Side-chain swaps in a minibinder for a Lokiarchaeota AAA+ ATPase domain

The starting design is a helical minibinder of 75 residues, modelled against an AAA+ ATPase domain-containing protein from Candidatus Lokiarchaeota. The structures and binding effects described here, however plausible, are computed rather than measured.

Target sequence: MSVKILITGPPRSGKSTLISKLINFCSQKEHNIYGFITPEVKKDDRRLGFDVQELDTKKRYKLARVGSYTTQFKLGKYHVFIEEFEKIISHLDSLDFKPVDIIFLDEIGKMELYSEKFQNFIRRIFQTNINIVATIGQKLHHPLKKFVLSNPNIKFFTVTRENQEFIYQNIITALKQANKI

Starting binder sequence: MPSKKEQMFIIYYALANKFSKKYKMDEDFRNSVNKELFKLYKKADKITLEQFEKIMEKAFEEAAKEAEKKRKKKQ

The two are predicted to dock like this:
Amino acid sequence: MSVKILITGPPRSGKSTLISKLINFCSQKEHNIYGFITPEVKKDDRRLGFDVQELDTKKRYKLARVGSYTTQFKLGKYHVFIEEFEKIISHLDSLDFKPVDIIFLDEIGKMELYSEKFQNFIRRIFQTNINIVATIGQKLHHPLKKFVLSNPNIKFFTVTRENQEFIYQNIITALKQANKI
Amino acid sequence: MPSKKEQMFIIYYALANKFSKKYKMDEDFRNSVNKELFKLYKKADKITLEQFEKIMEKAFEEAAKEAEKKRKKKQ
Repeated sequence: MSVKILITGPPRSGKSTLISKLINFCSQKEHNIYGFITPEVKKDDRRLGFDVQELDTKKRYKLARVGSYTTQFKLGKYHVFIEEFEKIISHLDSLDFKPVDIIFLDEIGKMELYSEKFQNFIRRIFQTNINIVATIGQKLHHPLKKFVLSNPNIKFFTVTRENQEFIYQNIITALKQANKI
Repeated sequence: MPSKKEQMFIIYYALANKFSKKYKMDEDFRNSVNKELFKLYKKADKITLEQFEKIMEKAFEEAAKEAEKKRKKKQ
């Protein structure tokens, strides 16, 4: 039986640290790890935006940048590079996932959801037997949030600064129960 | 061998399967049981697994009762 892990929390709650710890734990097992993370891009302690990085290939693409760009989508001060992000989705669509594999999606957020291709990917992958560990924006208003939360195998977590170790151990236990990892 | 805290989570999952089918979309239901779980997790060395299970099952029953009141009010 697969498990669908959904993690939310306020900014600076340690979501990125938690995801890194979970990826590290899972990578020490005999499982293939797929999906993406969104590393921050900084210069002189100022956030310039975000990249997105494939976990299996380590390929890295622009997701968002402040500055002078021409893009179809913008969120606040950020120009959003949806065509770049969709290269990751195309890669994931090309894979033949096995039940023991784990897909990390960091993050199901406003920027990523500008991609109809990603929305369709979410609808497909959450209906499979594949294990998923995803983060989602706490303030996200999108129909896919309710769709994901309705999954019969969902385990939903709200991370705070105070509970990160508790959440980590809970998720690790759930992953061990599902895939004996 | 699962640790005591791991066994607490396993008991929690079994209870969640028993009670959550009808109320899993109710945010108050989820928040109530998760808050109780975290509270008991923090004092795991001060309770037995039997005490944990009894307290947690009562928390699920109360959360289900409150969630059911909300469903009937909408009828």

The binder lays its first two helices against a helix near the target's C-terminus. From the first, E6 forms a salt bridge with target K176, while F9, I10 and Y13 cover much of the stretch from target F166 to Q177. From the second, L37, F38 and Y41 gather around target F166. In the connecting loop, binder K24 and M25 reach target L149 and S150. Each variant is compared with the baseline, meaning the best design so far.

1. E6K reverses the charge of the binder glutamate that pairs with target K176. The variant ranks far worse, and the calculation cannot place it reliably on the target. Its contacts are therefore unknown, but a likely explanation is that an attraction has become a repulsion between two lysines.

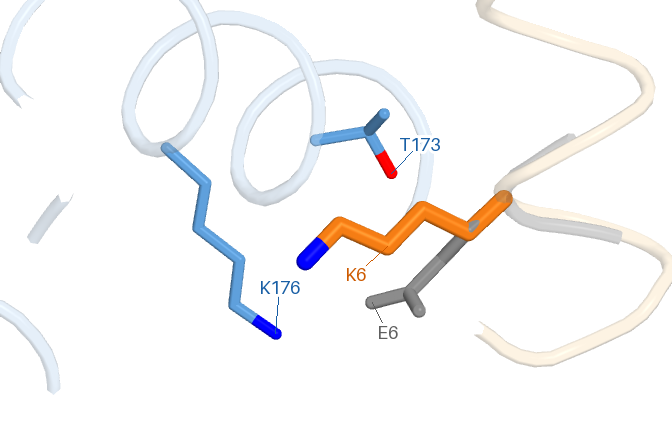
E6K laid onto the earlier design's pose beside target T173 and K176, with the old side chain in gray, the new one in orange and the target's residues in blue. Only one of the repeated predictions is pictured each time, with dashes for its possible hydrogen bonds; the description keeps to bonds found in a majority of the models.

2. L37F puts an aromatic ring in place of the binder leucine that rests against target F166. Predicted affinity is far lower, and no dependable binding arrangement emerges. Two phenylalanines can stack well, but only if they have room, and this space may suit the smaller, more flexible leucine.

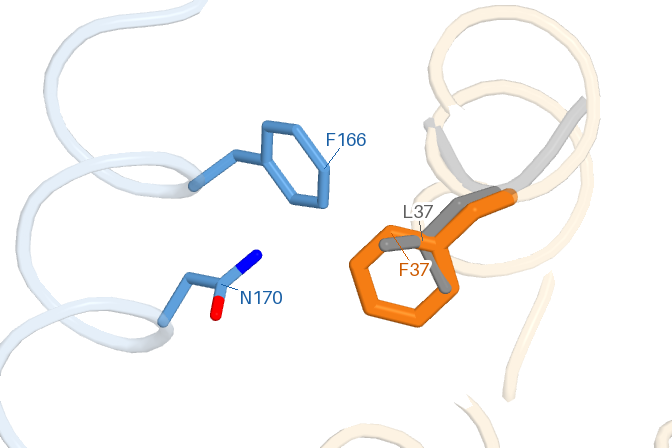
L37F superimposed on the earlier design's pose, with target F166 and N170.

3. K24L replaces the binder loop lysine that hydrogen bonds to the backbone of target S150. The calculation strongly disfavors the swap. The leucine touches target L149, but its side chain cannot donate a hydrogen bond, and the link to S150 is gone. The new hydrophobic contact apparently does not make up for the polar one.

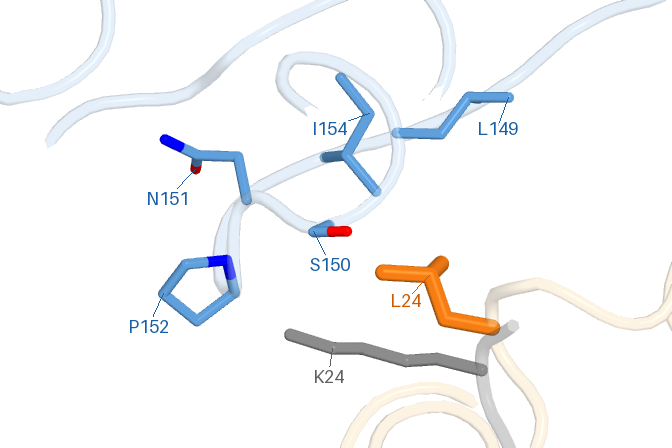
K24L near target L149, S150, N151, P152 and I154.

4. I10T changes the first-helix isoleucine that lies against target Q177 to a smaller, polar residue with similar branching. This variant ranks far worse, and its position on the target is uncertain. Although glutamine has a polar tip, its methylene groups offer a surface for nonpolar packing, which threonine probably covers less well.

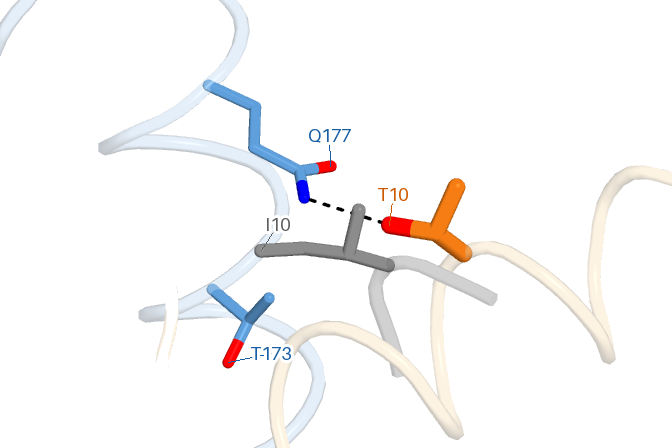
I10T with target T173 and Q177.

5. I10S trims the same binder side chain, the neighbor of target Q177, down to serine. Predicted affinity is far below that of the baseline, again without a trustworthy model of the complex. Taken together, the two swaps suggest that position 10 needs nonpolar bulk and that a hydroxyl group is no substitute.

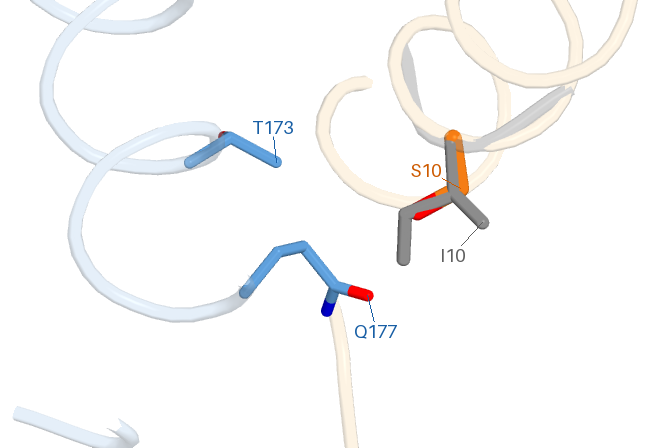
I10S overlaid on the earlier design's pose, next to target T173 and Q177.

6. E6D keeps the negative charge of the binder's partner for target K176 but shortens the side chain by one carbon. It ranks worse, though less severely than the charge reversal. The aspartate hydrogen bonds to target T173 instead of forming the salt bridge, and binder Y13 loses its packing against T173. The charge seems useful only on a side chain long enough to reach the lysine.

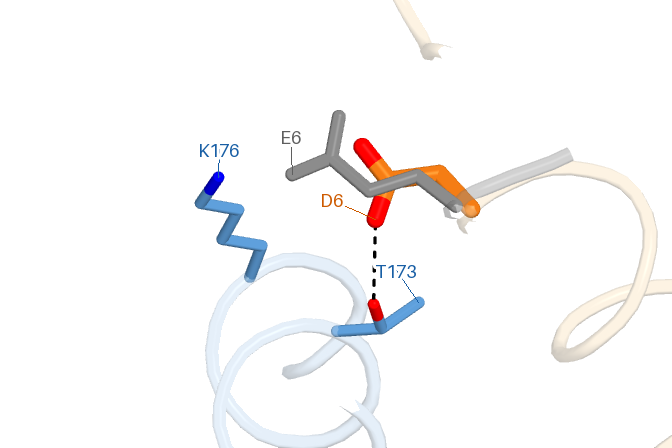
E6D alongside target T173 and K176.

7. Y13R swaps a well-connected binder tyrosine for arginine. The tyrosine touches target K155, T173 and A174, and hydrogen bonds to the side chain of N170 and the backbone of N170 and A174. The variant is strongly disfavored, and the calculation settles on no reliable placement. Arginine has hydrogen bond donors to spare, but it probably cannot reproduce the fit of a rigid ring tipped with a hydroxyl.

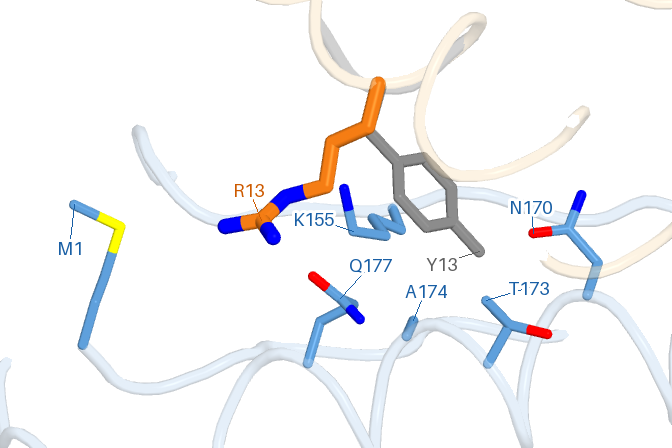
Y13R set onto the earlier design's pose, among target M1, K155, N170, T173, A174 and Q177.

8. Y41W enlarges the second-helix aromatic residue that contacts target F166. Predicted affinity is higher. The tryptophan keeps the contact with F166 and also extends to target E165, so its broader ring system likely buries more of the target helix. Y41W is carried forward in the new baseline.

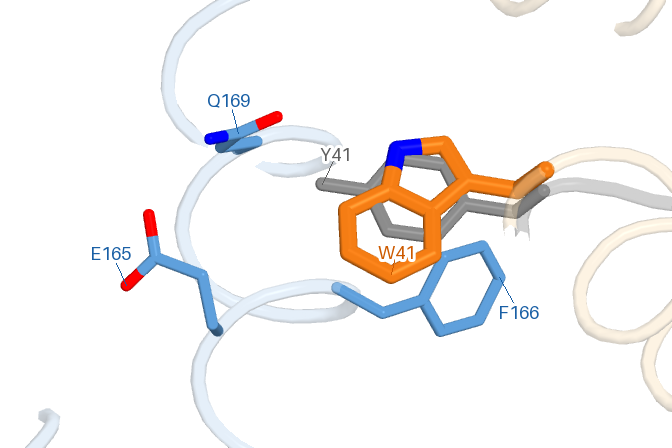
Y41W with target E165, F166 and Q169.

9. E6M exchanges the binder glutamate bridged to target K176 for an uncharged side chain of similar length. The variant ranks far worse than the baseline, and its binding geometry is unresolved. Lysine, aspartate and methionine each give up charge, reach or both, which suggests that position 6 needs the two together.

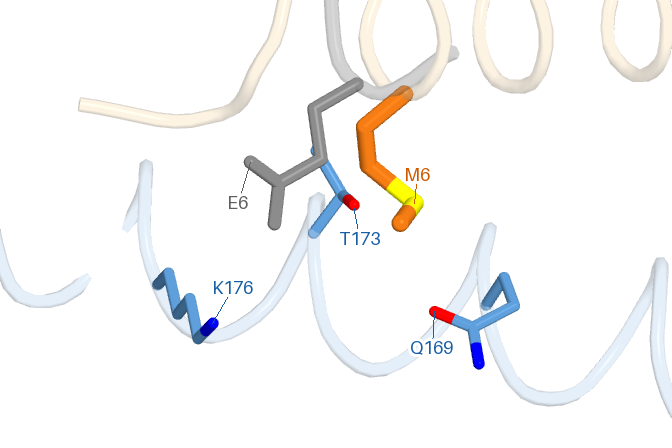
E6M beside target Q169, T173 and K176.

10. Y13R now goes into the baseline containing W41. Here the binder tyrosine has the contacts described earlier and also touches target Q177. Predicted affinity drops sharply, although this time there is a model to inspect. The arginine still lies against target K155, T173 and A174 and hydrogen bonds to N170, adding a bond to Q177. However, the bond to the A174 backbone disappears, and binder M25 loses contact with target S150. With so much retained, the contacts explain the size of the drop only in part. Losing the ring and bringing a positive charge close to K155 may both contribute.

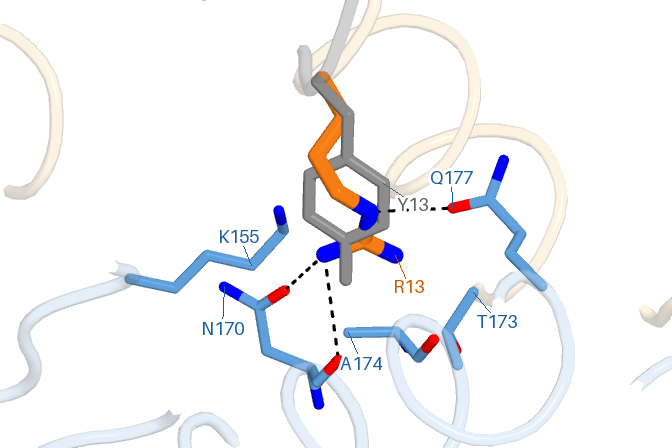
Y13R surrounded by target K155, N170, T173, A174 and Q177.

11. W41I substitutes a compact, branched side chain for the binder tryptophan that spans target E165 and F166. The calculation disfavors it heavily and cannot say with confidence where the binder sits. Being hydrophobic is apparently not enough here. The order of tryptophan, then tyrosine, then isoleucine is consistent with a preference for a broad aromatic face.

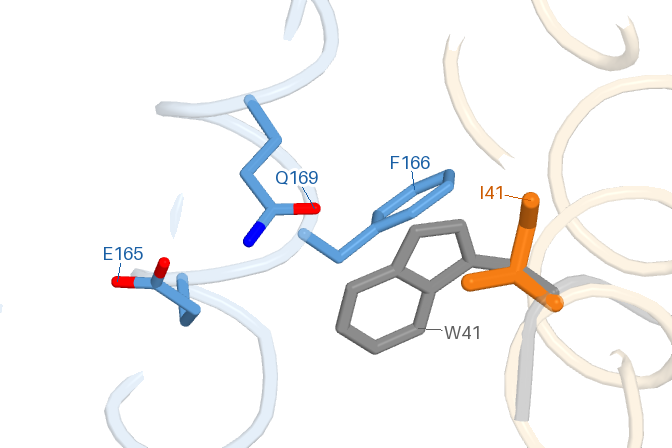
W41I placed on the earlier design's pose, near target E165, F166 and Q169.

12. L37F is applied to the W41 baseline, again replacing the binder leucine next to target F166. It ranks far worse. The phenylalanine touches both F166 and N170 of the target, but the surrounding interface shifts. Binder F9 leaves target F166 and Q169 and picks up A174, and binder I10 loses target Q177. Meanwhile, binder Y13 gains target F157 and binder F38 gains target E162. The larger ring seems to push the first helix out of its seat, showing how a residue can gain contacts at its neighbors' expense.

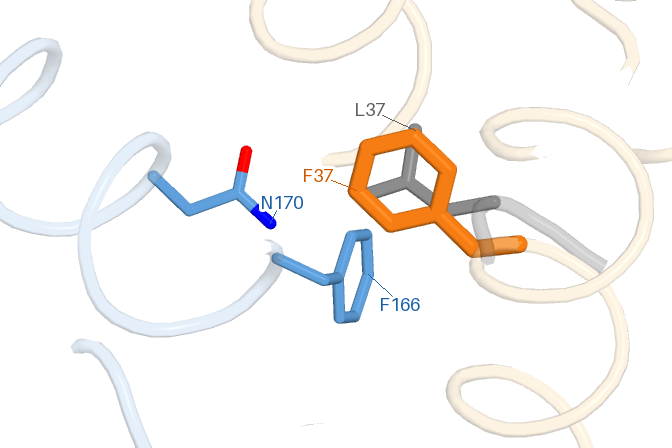
L37F with target F166 and N170.

13. R30H alters a second-helix arginine of the binder that, in the current baseline, leans on F156 in a target strand. The swap is favored by the calculation. Histidine retains F156 and adds target I154. Nearby, binder Y12 and A16 take over contact with target K155 from Y13, which gains packing against target N170. Binder K24 loses a hydrogen bond to the backbone of target N151, and binder M25 loses target L149. A compact, largely neutral ring may suit the nonpolar I154 and F156 better than a long cation, though the wider rearrangement could also contribute. R30H joins Y41W in the baseline.

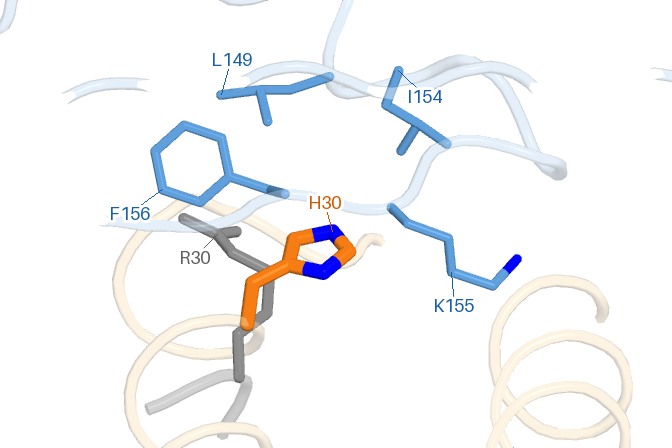
R30H near target L149, I154, K155 and F156.

14. Y12Q replaces the binder tyrosine now touching target K155 with glutamine. Predicted affinity is essentially unchanged. The glutamine only grazes target N170, and binder Y13 trades its packing against N170 for K155. Binder A16 loses K155, and binder S20 loses a hydrogen bond to the backbone of target P152. The ring at position 12 appears dispensable, perhaps because Y13 can cover the same lysine. With no gain from the swap, the baseline keeps Y12.

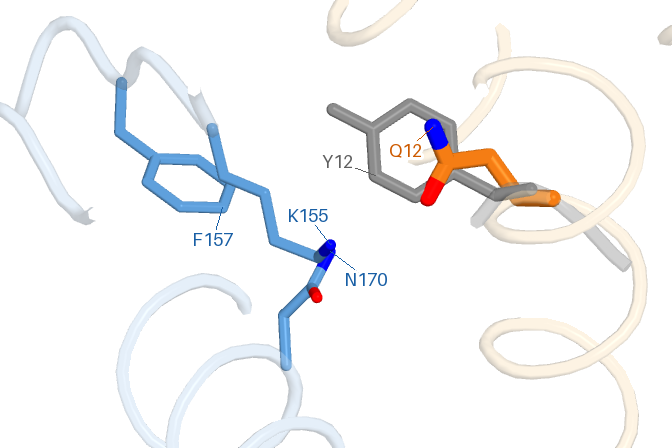
Y12Q with target K155, F157 and N170.

15. N31D gives a negative charge to the binder asparagine that hydrogen bonds to target T158. The variant ranks about the same as the baseline. Aspartate preserves the bond, while binder Y13 shifts its packing from target N170 to K155 and binder A16 loses K155. The two side chains are alike in size and both can accept a hydrogen bond, which may be all that T158 requires. The baseline keeps N31.

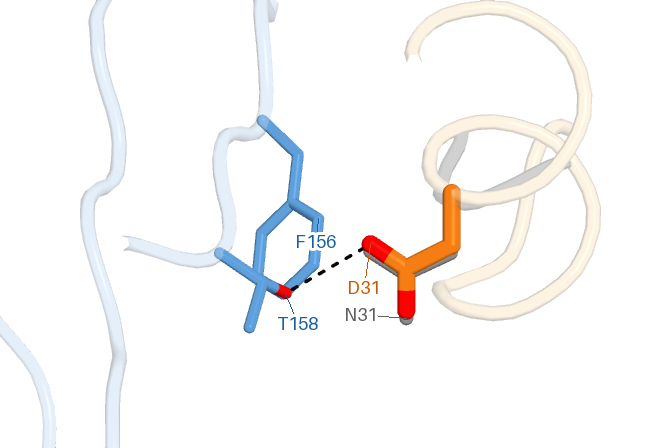
N31D beside target F156 and T158.

The best design overall is Y41W/R30H. It ranks far better than the starting design, and its interface is predicted with confidence.

Final binder sequence: MPSKKEQMFIIYYALANKFSKKYKMDEDFHNSVNKELFKLWKKADKITLEQFEKIMEKAFEEAAKEAEKKRKKKQ

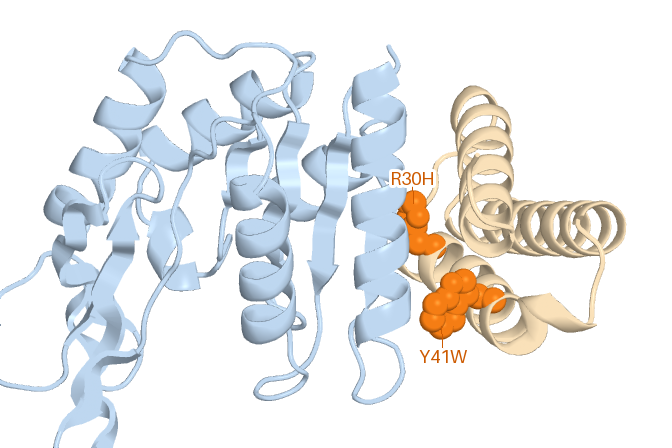
The whole final complex, with the target in pale blue, the binder in pale orange and the side chains that differ from the start as orange spheres.

Along the target's C-terminal helix, the predictions favor a close match of shape and charge. Binder position 6 does best with glutamate, which reaches target K176, position 10 with the nonpolar bulk of isoleucine against Q177, and position 13 with tyrosine, which combines packing and hydrogen bonds around N170, T173 and A174. Target F166 anchors a hydrophobic cluster, where the preferred binder residues are leucine at 37 and a large aromatic, tryptophan, at 41. Binder F9 and F38 complete this cluster, though no swap tests them.

Beside the target's strand, the predictions favor histidine over arginine at binder position 30, facing I154 and F156. They accept either asparagine or aspartate at 31 as a partner for target T158, and tolerate glutamine at 12. In the binder's loop, lysine is preferred to leucine at 24, although that comparison comes from the starting design and K24 is not among the final contacts.

The changes to avoid, by these calculations, are removing, reversing or shortening the acid at binder position 6, putting small polar residues at 10 or arginine at 13, crowding position 37 with phenylalanine, and trading the ring at 41 for a compact aliphatic side chain.